Scientist: The target is inosine-5-monophosphate dehydrogenase from Pseudomonadota: MTPAPSPFIQSLLQRNFVSALPTATIGSIIDLLKEHRIGAVVITDGEGRLAGILSERDIVRALPGRDDLLDDVASSIMTSEVITTGVEATSSELMQAMTENRIRHIPILDGERIIGIVSIGDVVKRLLEKYEIEARHLKEFIYS

The starting antibody Fv, numbered sequentially along its heavy (HC) and light (LC) chains, is: VH: EVQLQQSGTVLARPGTSVKMSCKASGYTFTHDYIHWVKQRPGQGLEWIGSIYSKSGRTNYKQKFKGKAKLTAVTSASTAYMEVNSLTNEDSAVYYCTRGFINTPEKYWGQGTLVTVSA VL: DIQMTQTTSSLSASLGDRVTIGCRASQDIKKGVNWYQQKPDGAVRLLIYYASSLSSGVPSRFSGSGSGTHFSLTISNLEQEDIGTYFCHQDFTKHQTFGSGTKLEIK

Here is the predicted structure of the unmutated complex.
């Protein structure tokens, strides 16, 4: 039985997410990052299951040890032990997880299948909107 | 019904060059990789290199750097390999294969036979 | 470059048999292994990718397993059309390599 998505996750599921195979080259992944204006790409096994995640940070960390990094494949430098979240996660829970683990992207799973990815930007935007609404309600209570 | 059609058999003399082609039909080039593979008579498969069709970026096995040159014309859905300074060691069947950035599908051409003889 | 070793160069089996072809990588390549079939006429097709995933249109009697340095391809219920040479292949690194191949013949 799959729990219902949180309002935050539900809002994210309305957009497509970017993925690549483990055999995609780092050069092609950089093109995807630039084209879609994102900081990380989910690496899948071709059947929609998570194989890893590859971020701008992973690429930067790999630069000193590789002469032709752009020709290397995603699987050679990707993060294979990925922190993931389910459909019930709230923006507050995700901010905490990102901060504690020093990560900026978390794949969203439904069972074994990847259904999306949340970024720290998504989380910050949601939290700011939430606090803005709370401040407006408090103001209305005080002045009405 | 995606197919890769490679150019025909080449009979070549030592010291010359050959340029062979690999054209996709039933599908147009997108964000994909074209790989080339060599097979000498009675031998196994040997990877030569690859080209990313969108950017033209190439990657070669060390022994083929300077020996093989990969190019692609995306508007014609065609990849090319040129092998220079031919010797008897270059007599082989050459395959092209096509892979994709985000799906596992792979397609192989029928091969191009190159025979180098004096 | 990573060496891919197939110690069995040829294999003879009967229709209906289960056969297993092994492949060893010279270093840890996680699941970066594919299996190809080359028919006697030279035609090549992908059977298995990412160590264990079945390629589209390939019969389910083909399966792959392994991770790290040891991998295998299993063909259950061997059929006449399975005659050919089977190559393991790694694309874990930018310089890909093939195993030497295992030729499968039907008795």
């Amino acid at each position: 039985m799959t729990p219902a998505p949180s309002p935050f996750i539900q809002s994210l599921l309305q957009r497509n997410f970017v993925s690549a195979l483990p055999t995609a080259t780092i050069g092609s992944i950089i093109d995807l990052l630039k084209e879609h204006r994102i900081g990380a790409v989910v690496i899948t096994d071709g059947e929609g299951r998570l194989a890893g995640i590859l971020s701008e940070r992973d690429i930067v960390r790999a630069l000193p040890g590789r002469d032709d990094l752009l020709d290397d494949v995603a699987s050679s430098i990707m993060t294979s032990e990925v922190i993931t979240t389910g459909v019930e996660a709230t923006s507050s829970e995700l901010m905490q997880a990102m901060t504690e683990n020093r990560i900026r992207h978390i794949p969203i799973l439904d069972g074994e299948r990847i259904i999306g990815i949340v970024s720290i930007g998504d989380v910050v935007k949601r939290l700011l909107e939430k606090y803005e609404i709370e401040a407006r309600h408090l103001k209305e209570f005080i002045y009405s | 019904e995606v197919q890769l059609q490679q150019s025909g058999t080449v009979l070549a003399r030592p010291g010359t060059s050959v340029k062979m082609s690999c054209k996709a039909s039933g599908y147009t080039f997108t964000h994909d990789y074209i790989h080339w593979v060599k097979q000498r008579p009675g031998q196994g498969l040997e990877w030569i290199g690859s080209i990313y069709s969108k950017s033209g970026r190439t990657n070669y096995k060390q022994k083929f750097k300077g020996k093989a040159k990969l190019t692609a014309v995306t508007s014609a859905s065609t990849a090319y390999m040129e092998v220079n300074s031919l010797t008897n060691e270059d007599s082989a069947v050459y395959y092209c294969t096509r892979g994709f950035i985000n799906t596992p599908e792979k397609y192989w051409g029928q091969g191009t036979l190159v025979t180098v003889s004096a | 470059d990573i060496q891919m070793t197939q110690t069995t160069s040829s294999l003879s089996a009967s229709l209906g048999d289960r056969v297993t072809i092994g492949c060893r990588a010279s270093q840890d390549i996680k699941k970066g292994v594919n299996w190809y079939q080359q028919k006697p006429d030279g035609a090549v097709r992908l059977l298995i990718y990412y160590a264990s995933s079945l390629s589209s249109g390939v019969p389910s009697r083909f399966s792959g397993s392994g991770s790290g340095t040891h991998f295998s391809l299993t063909i259950s219920n061997l059929e006449q059309e399975d005659i050919g040479t089977y190559f393991c292949h790694q694309d874990f690194t930018k310089h890909q390599t093939f195993g030497s191949g295992t030729k499968l013949e039907i008795k």

Colleague: The structures and binding effects are all model predictions, and experiments might show otherwise.

Scientist: What does HC Thr103 to Pro do?

Colleague: This CDR-H3 threonine only grazes target Leu21. The replacement is predicted to be strongly deleterious. No reliable bound structure emerges, but proline may distort the loop by restricting its backbone.

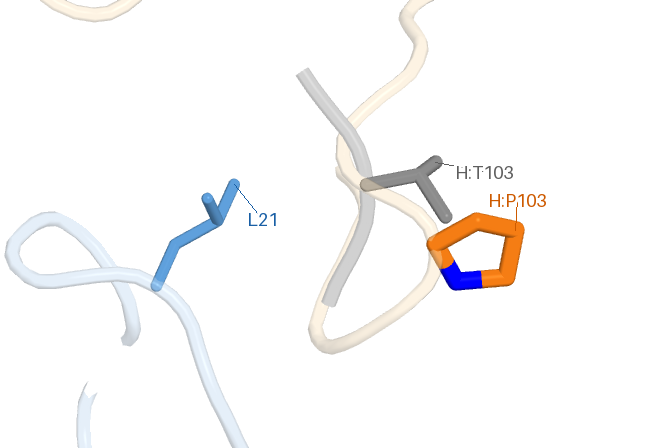
HC Thr103 to Pro beside target Leu21, with the old side chain gray, the new one orange and target residues blue. Only one of the repeated predictions is pictured each time, with dashes for its possible hydrogen bonds; the text counts only contacts that most of the models share.

Scientist: What about HC Tyr33 to Asn, HC Asn102 to Gln and LC Lys94 to Asn together?

Colleague: The tyrosine rests against target Ala24 and Thr25 and hydrogen-bonds to Thr25 and Ser28. The asparagine skims target Ser19 through Leu21, while the lysine touches target Asp71 and pairs with Asp72. The variant is expected to hurt badly. HC Gln102 reaches target Ser19 and Leu32, but HC Asn33 scarcely meets Thr25, and LC Asn94 trades the salt bridge for a hydrogen bond to the Asp71 backbone. Either loss could contribute.

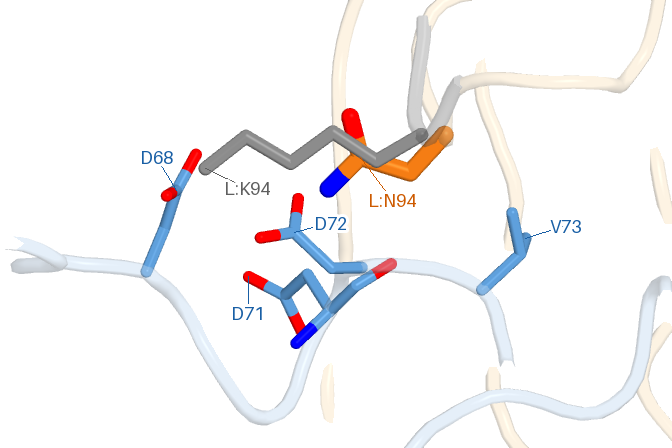
LC Lys94 to Asn near target Asp68, Asp71 and Asp72.

Scientist: And HC Tyr33 to His alone?

Colleague: This removes the same CDR-H1 tyrosine from target Ala24, Thr25 and Ser28. It is predicted to be beneficial and becomes the baseline. Histidine keeps only packing and hydrogen bonding with Thr25. A smaller polar ring may fit more comfortably, though the contacts alone do not explain the gain.

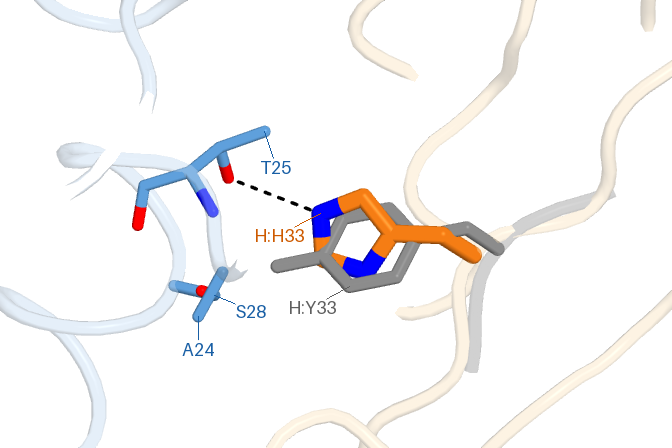
HC Tyr33 to His with target Ala24, Thr25 and Ser28.

Scientist: How do HC Lys54 to Arg, LC Tyr49 to Arg and LC Thr93 to Ile fare?

Colleague: The lysine forms a salt bridge with target Glu35, the framework tyrosine lies against target Gly46, and the threonine brushes target Val73. The calculation disfavors the combination. HC Arg54 pairs with target Asp31 instead, LC Arg49 hydrogen-bonds to the target Asp45 backbone, and LC Ile93 stays peripheral. HC His31 loses target Leu32 and Glu35, and HC Ile101 also loses Leu32, which may outweigh the new bonds.

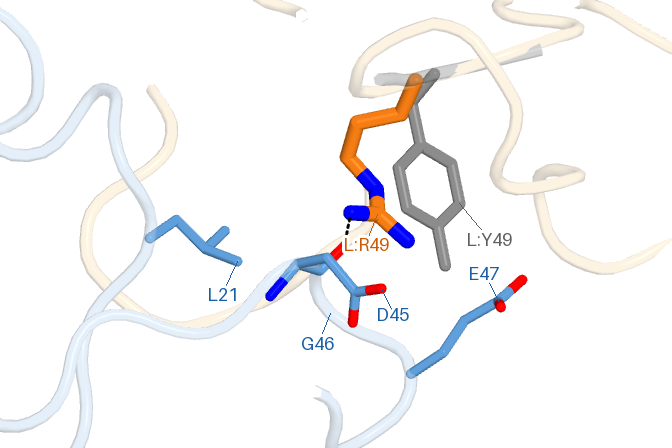
LC Tyr49 to Arg near target Asp45, Gly46 and Glu47.

Scientist: Suppose we combine HC Ile101 to Arg, LC Ser53 to Asp and LC Lys94 to Phe?

Colleague: The isoleucine packs against target Ala24, Ser28 and Leu32, with a backbone hydrogen bond to Leu21. The serine hydrogen-bonds to target Glu47 and Arg49, and the lysine pairs with target Asp72. This is predicted to weaken binding greatly, with no dependable placement of the antibody. Each replacement is suspect: a long cation enters a largely nonpolar patch, an acid faces a glutamate, and an aspartate loses its partner.

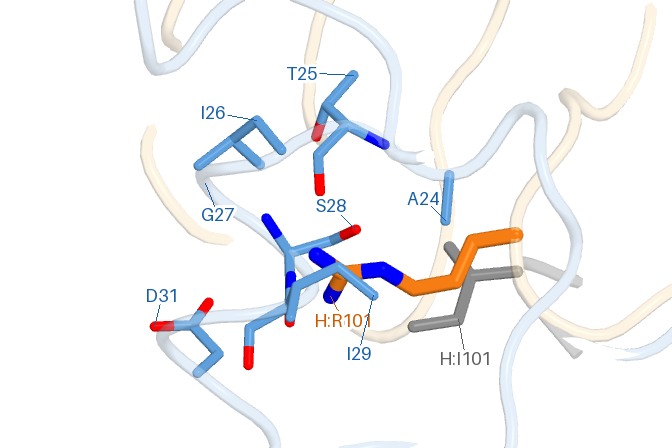
HC Ile101 to Arg, overlaid on the baseline pose, near target Ala24, Ser28 and Ile29.

Scientist: What happens with HC Arg57 to Lys?

Colleague: This CDR-H2 arginine lies against target Leu70 and Asp71, forming a salt bridge with the latter. Lysine is strongly disfavored by the calculation. It keeps the bridge but loses the packing. Elsewhere, LC Ser53 shifts from target Glu47 to Gly46, and the LC Lys94 bridge moves from target Asp72 to Asp71. Arginine's broad, flat end apparently supplies something that charge alone cannot.

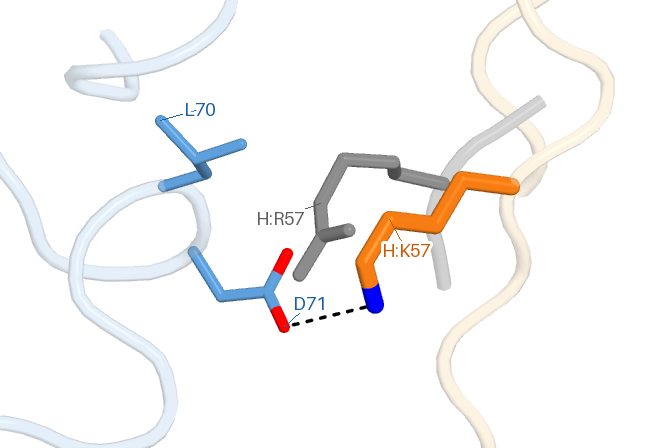
HC Arg57 to Lys beside target Leu70 and Asp71.

Scientist: And HC Tyr52 to His, HC Ile101 to Leu and LC Lys94 to Arg?

Colleague: The tyrosine touches target Ser28 and hydrogen-bonds to Asp31. The isoleucine meets target Ala24, Ser28 and Leu32, and the lysine meets target Asp71 and Asp72. The set is expected to hurt. LC Arg94 adds a salt bridge to target Asp68, but HC His52 hardly reaches Asp31 and HC Leu101 loses Ala24. Those losses may mask a useful replacement.

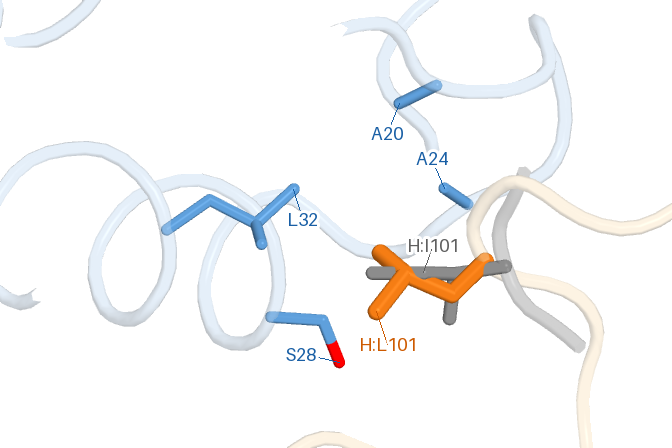
HC Ile101 to Leu among target Ala24, Ser28 and Leu32.

Scientist: What if LC Lys94 to Arg comes with HC Ile101 to Val and HC Asn102 to Asp?

Colleague: The lysine and isoleucine start with those same contacts, and the asparagine lightly touches target Ser19 through Leu21. This variant is predicted to strengthen binding and becomes the baseline. HC Val101 keeps target Ala24 and the Leu21 backbone bond, while HC Asp102 remains marginal. LC Arg94 retains the bridge to target Asp72 and hydrogen-bonds to the backbones of Asp67 and Asp68. Its reach plausibly suits this acidic loop, although its contribution is not isolated.

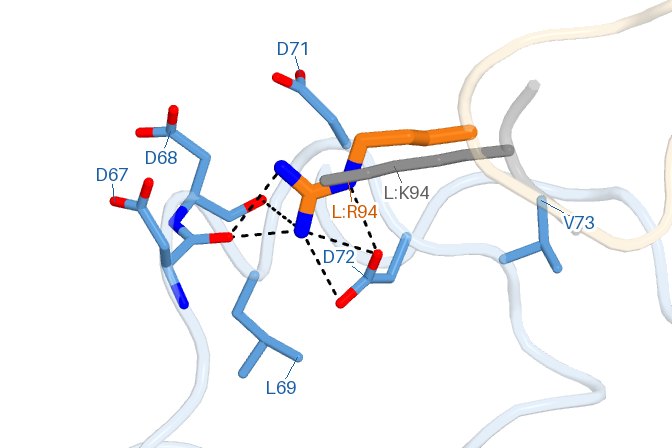
LC Lys94 to Arg with target Asp67, Asp68, Asp71 and Asp72.

Scientist: How about HC Phe29 to Ser, HC His31 to Tyr and HC Thr103 to Asn?

Colleague: The phenylalanine has no consistent target contact, the histidine touches target Leu32 and hydrogen-bonds to Glu35, and the threonine grazes target Leu21. The calculation favors this variant, so all three enter the baseline. HC Tyr31 packs against target Asp31 and Leu32, while HC Ser29 and Asn103 add no contacts. HC Pro104 gains target Leu21 as HC Val101 loses Ala24. The larger ring may cover the helix better, but loop adjustments could also matter.

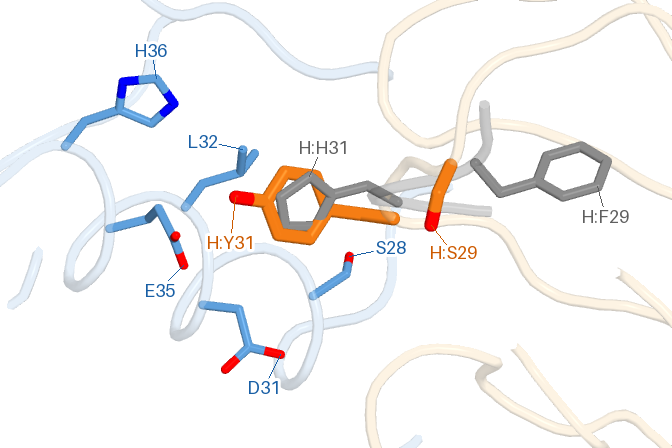
HC His31 to Tyr and HC Phe29 to Ser, with target Asp31, Leu32 and Glu35.

Scientist: What does LC Leu54 to Ile do?

Colleague: This CDR-L2 leucine is just within reach of target Glu47. The replacement is predicted to be neutral, leaving the baseline unchanged. Isoleucine is equally peripheral, which probably explains it.

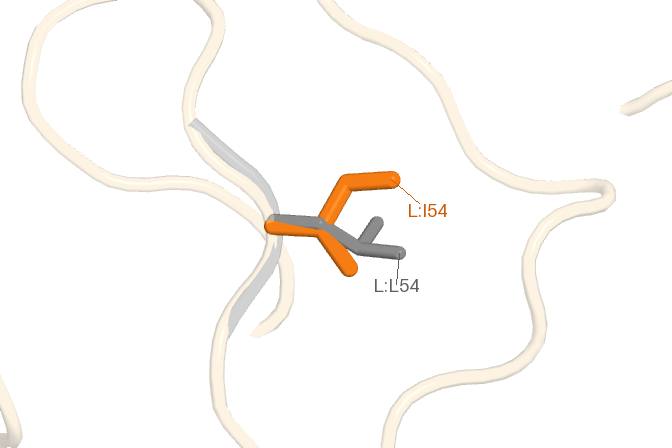
Close-up of LC Leu54 to Ile.

Scientist: And HC His33 to Gln, HC Phe100 to Ile and HC Asp102 to Asn?

Colleague: The histidine packs and hydrogen-bonds with target Thr25, while the other two skim the target loop around Leu21. Together they are predicted to be deleterious. HC Gln33 keeps the hydrogen bond without the packing, the other replacements remain marginal, and LC Phe92 loses target Thr23. A looser fit there may be responsible.

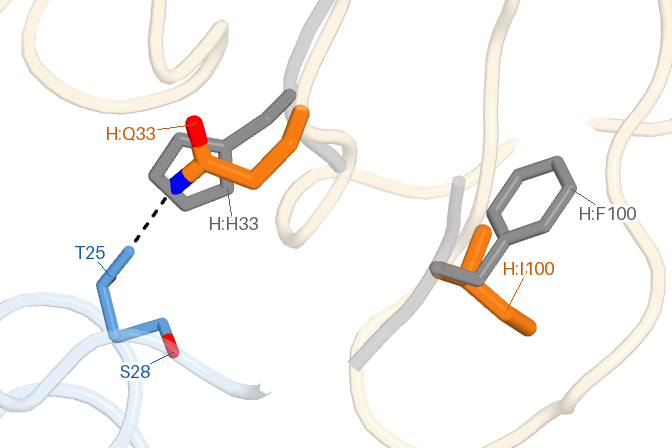
HC His33 to Gln and HC Phe100 to Ile, with target Thr25 and Ser28.

Scientist: What about HC Asn59 to Arg?

Colleague: The asparagine sits against target Asp71. The predicted effect is neutral, and the baseline stands. Arginine touches the same residue without forming a salt bridge, so its charge seems to go unused. A new backbone hydrogen bond from LC Phe92 to target Ser75 brings no evident net gain.

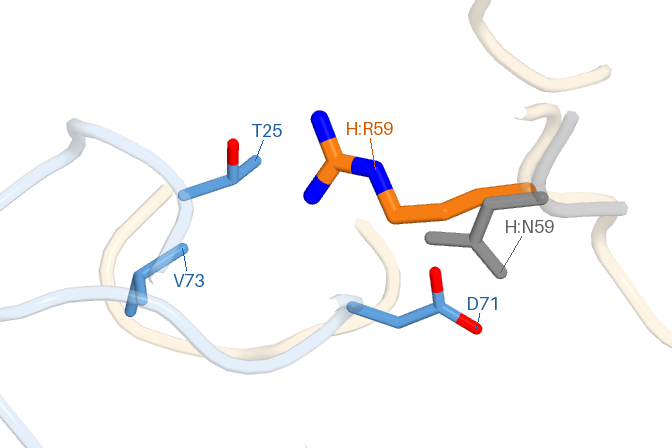
HC Asn59 to Arg near target Thr25, Asp71 and Val73.

Scientist: How do HC Tyr31 to His, HC Asp102 to Asn and HC Asn103 to Asp compare?

Colleague: The tyrosine covers target Asp31 and Leu32, and the other two brush the target's Leu21 loop. This is predicted to weaken binding. HC His31 regains target Glu35 but gives up Asp31, while the CDR-H3 replacements still make little contact. HC Arg57 loses a bridge to target Asp68, and LC Phe92 loses target Pro22 and Thr23, suggesting a cost spread across the interface.

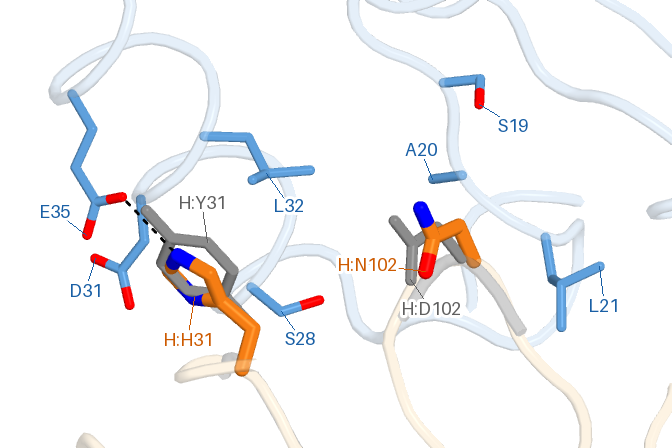
HC Tyr31 to His and HC Asp102 to Asn, with target Leu21, Asp31, Leu32 and Glu35.

Scientist: And HC Phe100 to Tyr?

Colleague: The phenylalanine makes only glancing contact with target Leu21. The calculation shows no clear preference, so the baseline stays. The added hydroxyl apparently finds no target partner.

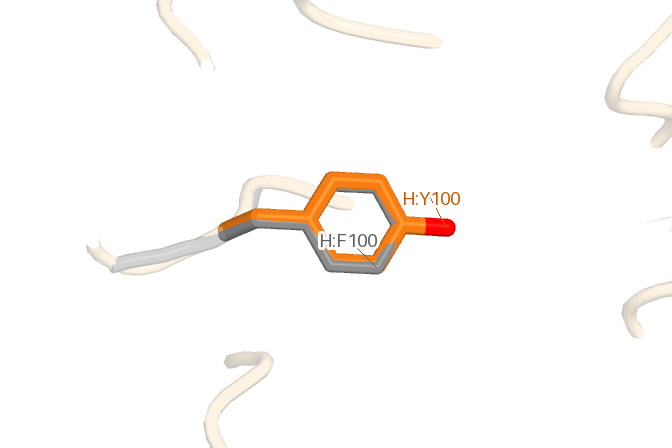
Close-up of HC Phe100 to Tyr.

Scientist: What of HC His33 to Asn, HC Asp102 to Ile and LC Phe92 to Leu?

Colleague: The histidine holds target Thr25, the aspartate skims target Ser19 through Leu21, and the phenylalanine spans target Pro22, Thr23 and Ser75. The variant is expected to hurt. HC Ile102 gains packing against target Ser19 and Ala20, but HC Asn33 nearly loses Thr25 and LC Leu92 loses Ser75. Both smaller side chains may fall short of their partners.

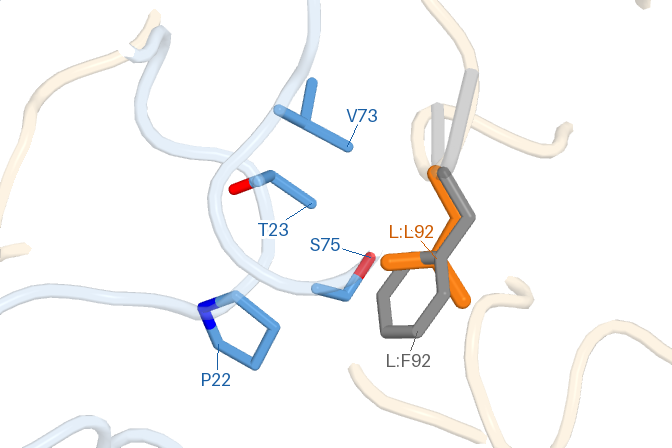
LC Phe92 to Leu beside target Pro22, Thr23 and Ser75.

Scientist: Which design is best overall?

Colleague: The one carrying HC Phe29 to Ser, His31 to Tyr, Tyr33 to His, Ile101 to Val, Asn102 to Asp and Thr103 to Asn, plus LC Lys94 to Arg. The calculation strongly favors it over the start and models its interface confidently: VH: EVQLQQSGTVLARPGTSVKMSCKASGYTSTYDHIHWVKQRPGQGLEWIGSIYSKSGRTNYKQKFKGKAKLTAVTSASTAYMEVNSLTNEDSAVYYCTRGFVDNPEKYWGQGTLVTVSA VL: DIQMTQTTSSLSASLGDRVTIGCRASQDIKKGVNWYQQKPDGAVRLLIYYASSLSSGVPSRFSGSGSGTHFSLTISNLEQEDIGTYFCHQDFTRHQTFGSGTKLEIK

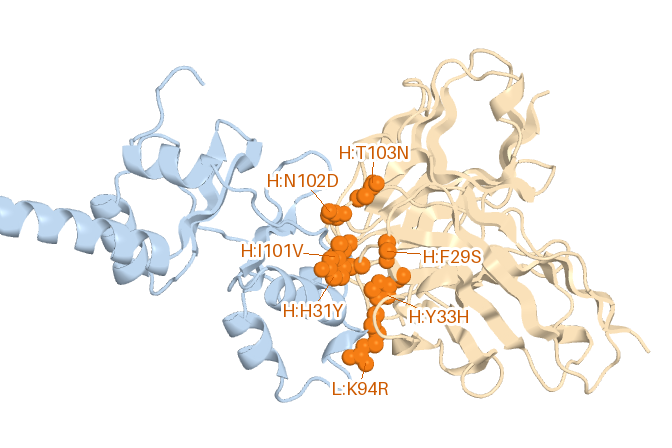
The final complex, with the target pale blue, the binder pale orange and side chains that differ from the start as orange spheres.

Scientist: So what does this target want from a binder?

Colleague: The predictions favor arginines at HC 57 and LC 94, facing the target's acidic stretch from Asp67 to Asp72, and histidine at HC 33 against target Thr25. Single replacements support the choices at HC 33 and 57, while the rest draws on combinations and modelled contacts.

Along the target helix, the favored design places tyrosines at HC 31 and 52 around Asp31, with HC Lys54 pairing with Glu35. A compact hydrophobic residue at HC 101 touches target Leu32 and bonds through its backbone to Leu21. Aromatic rings at LC 49, 50 and 92 cover the target loops around Pro22 and Gly46.

The predictions argue against proline at HC 103 and lysine at HC 57 and, less certainly, against amides at HC 33, charge at HC 101 or an uncharged LC 94. Conservative replacements at the rim, or added charge that forms no salt bridge, are expected to gain little.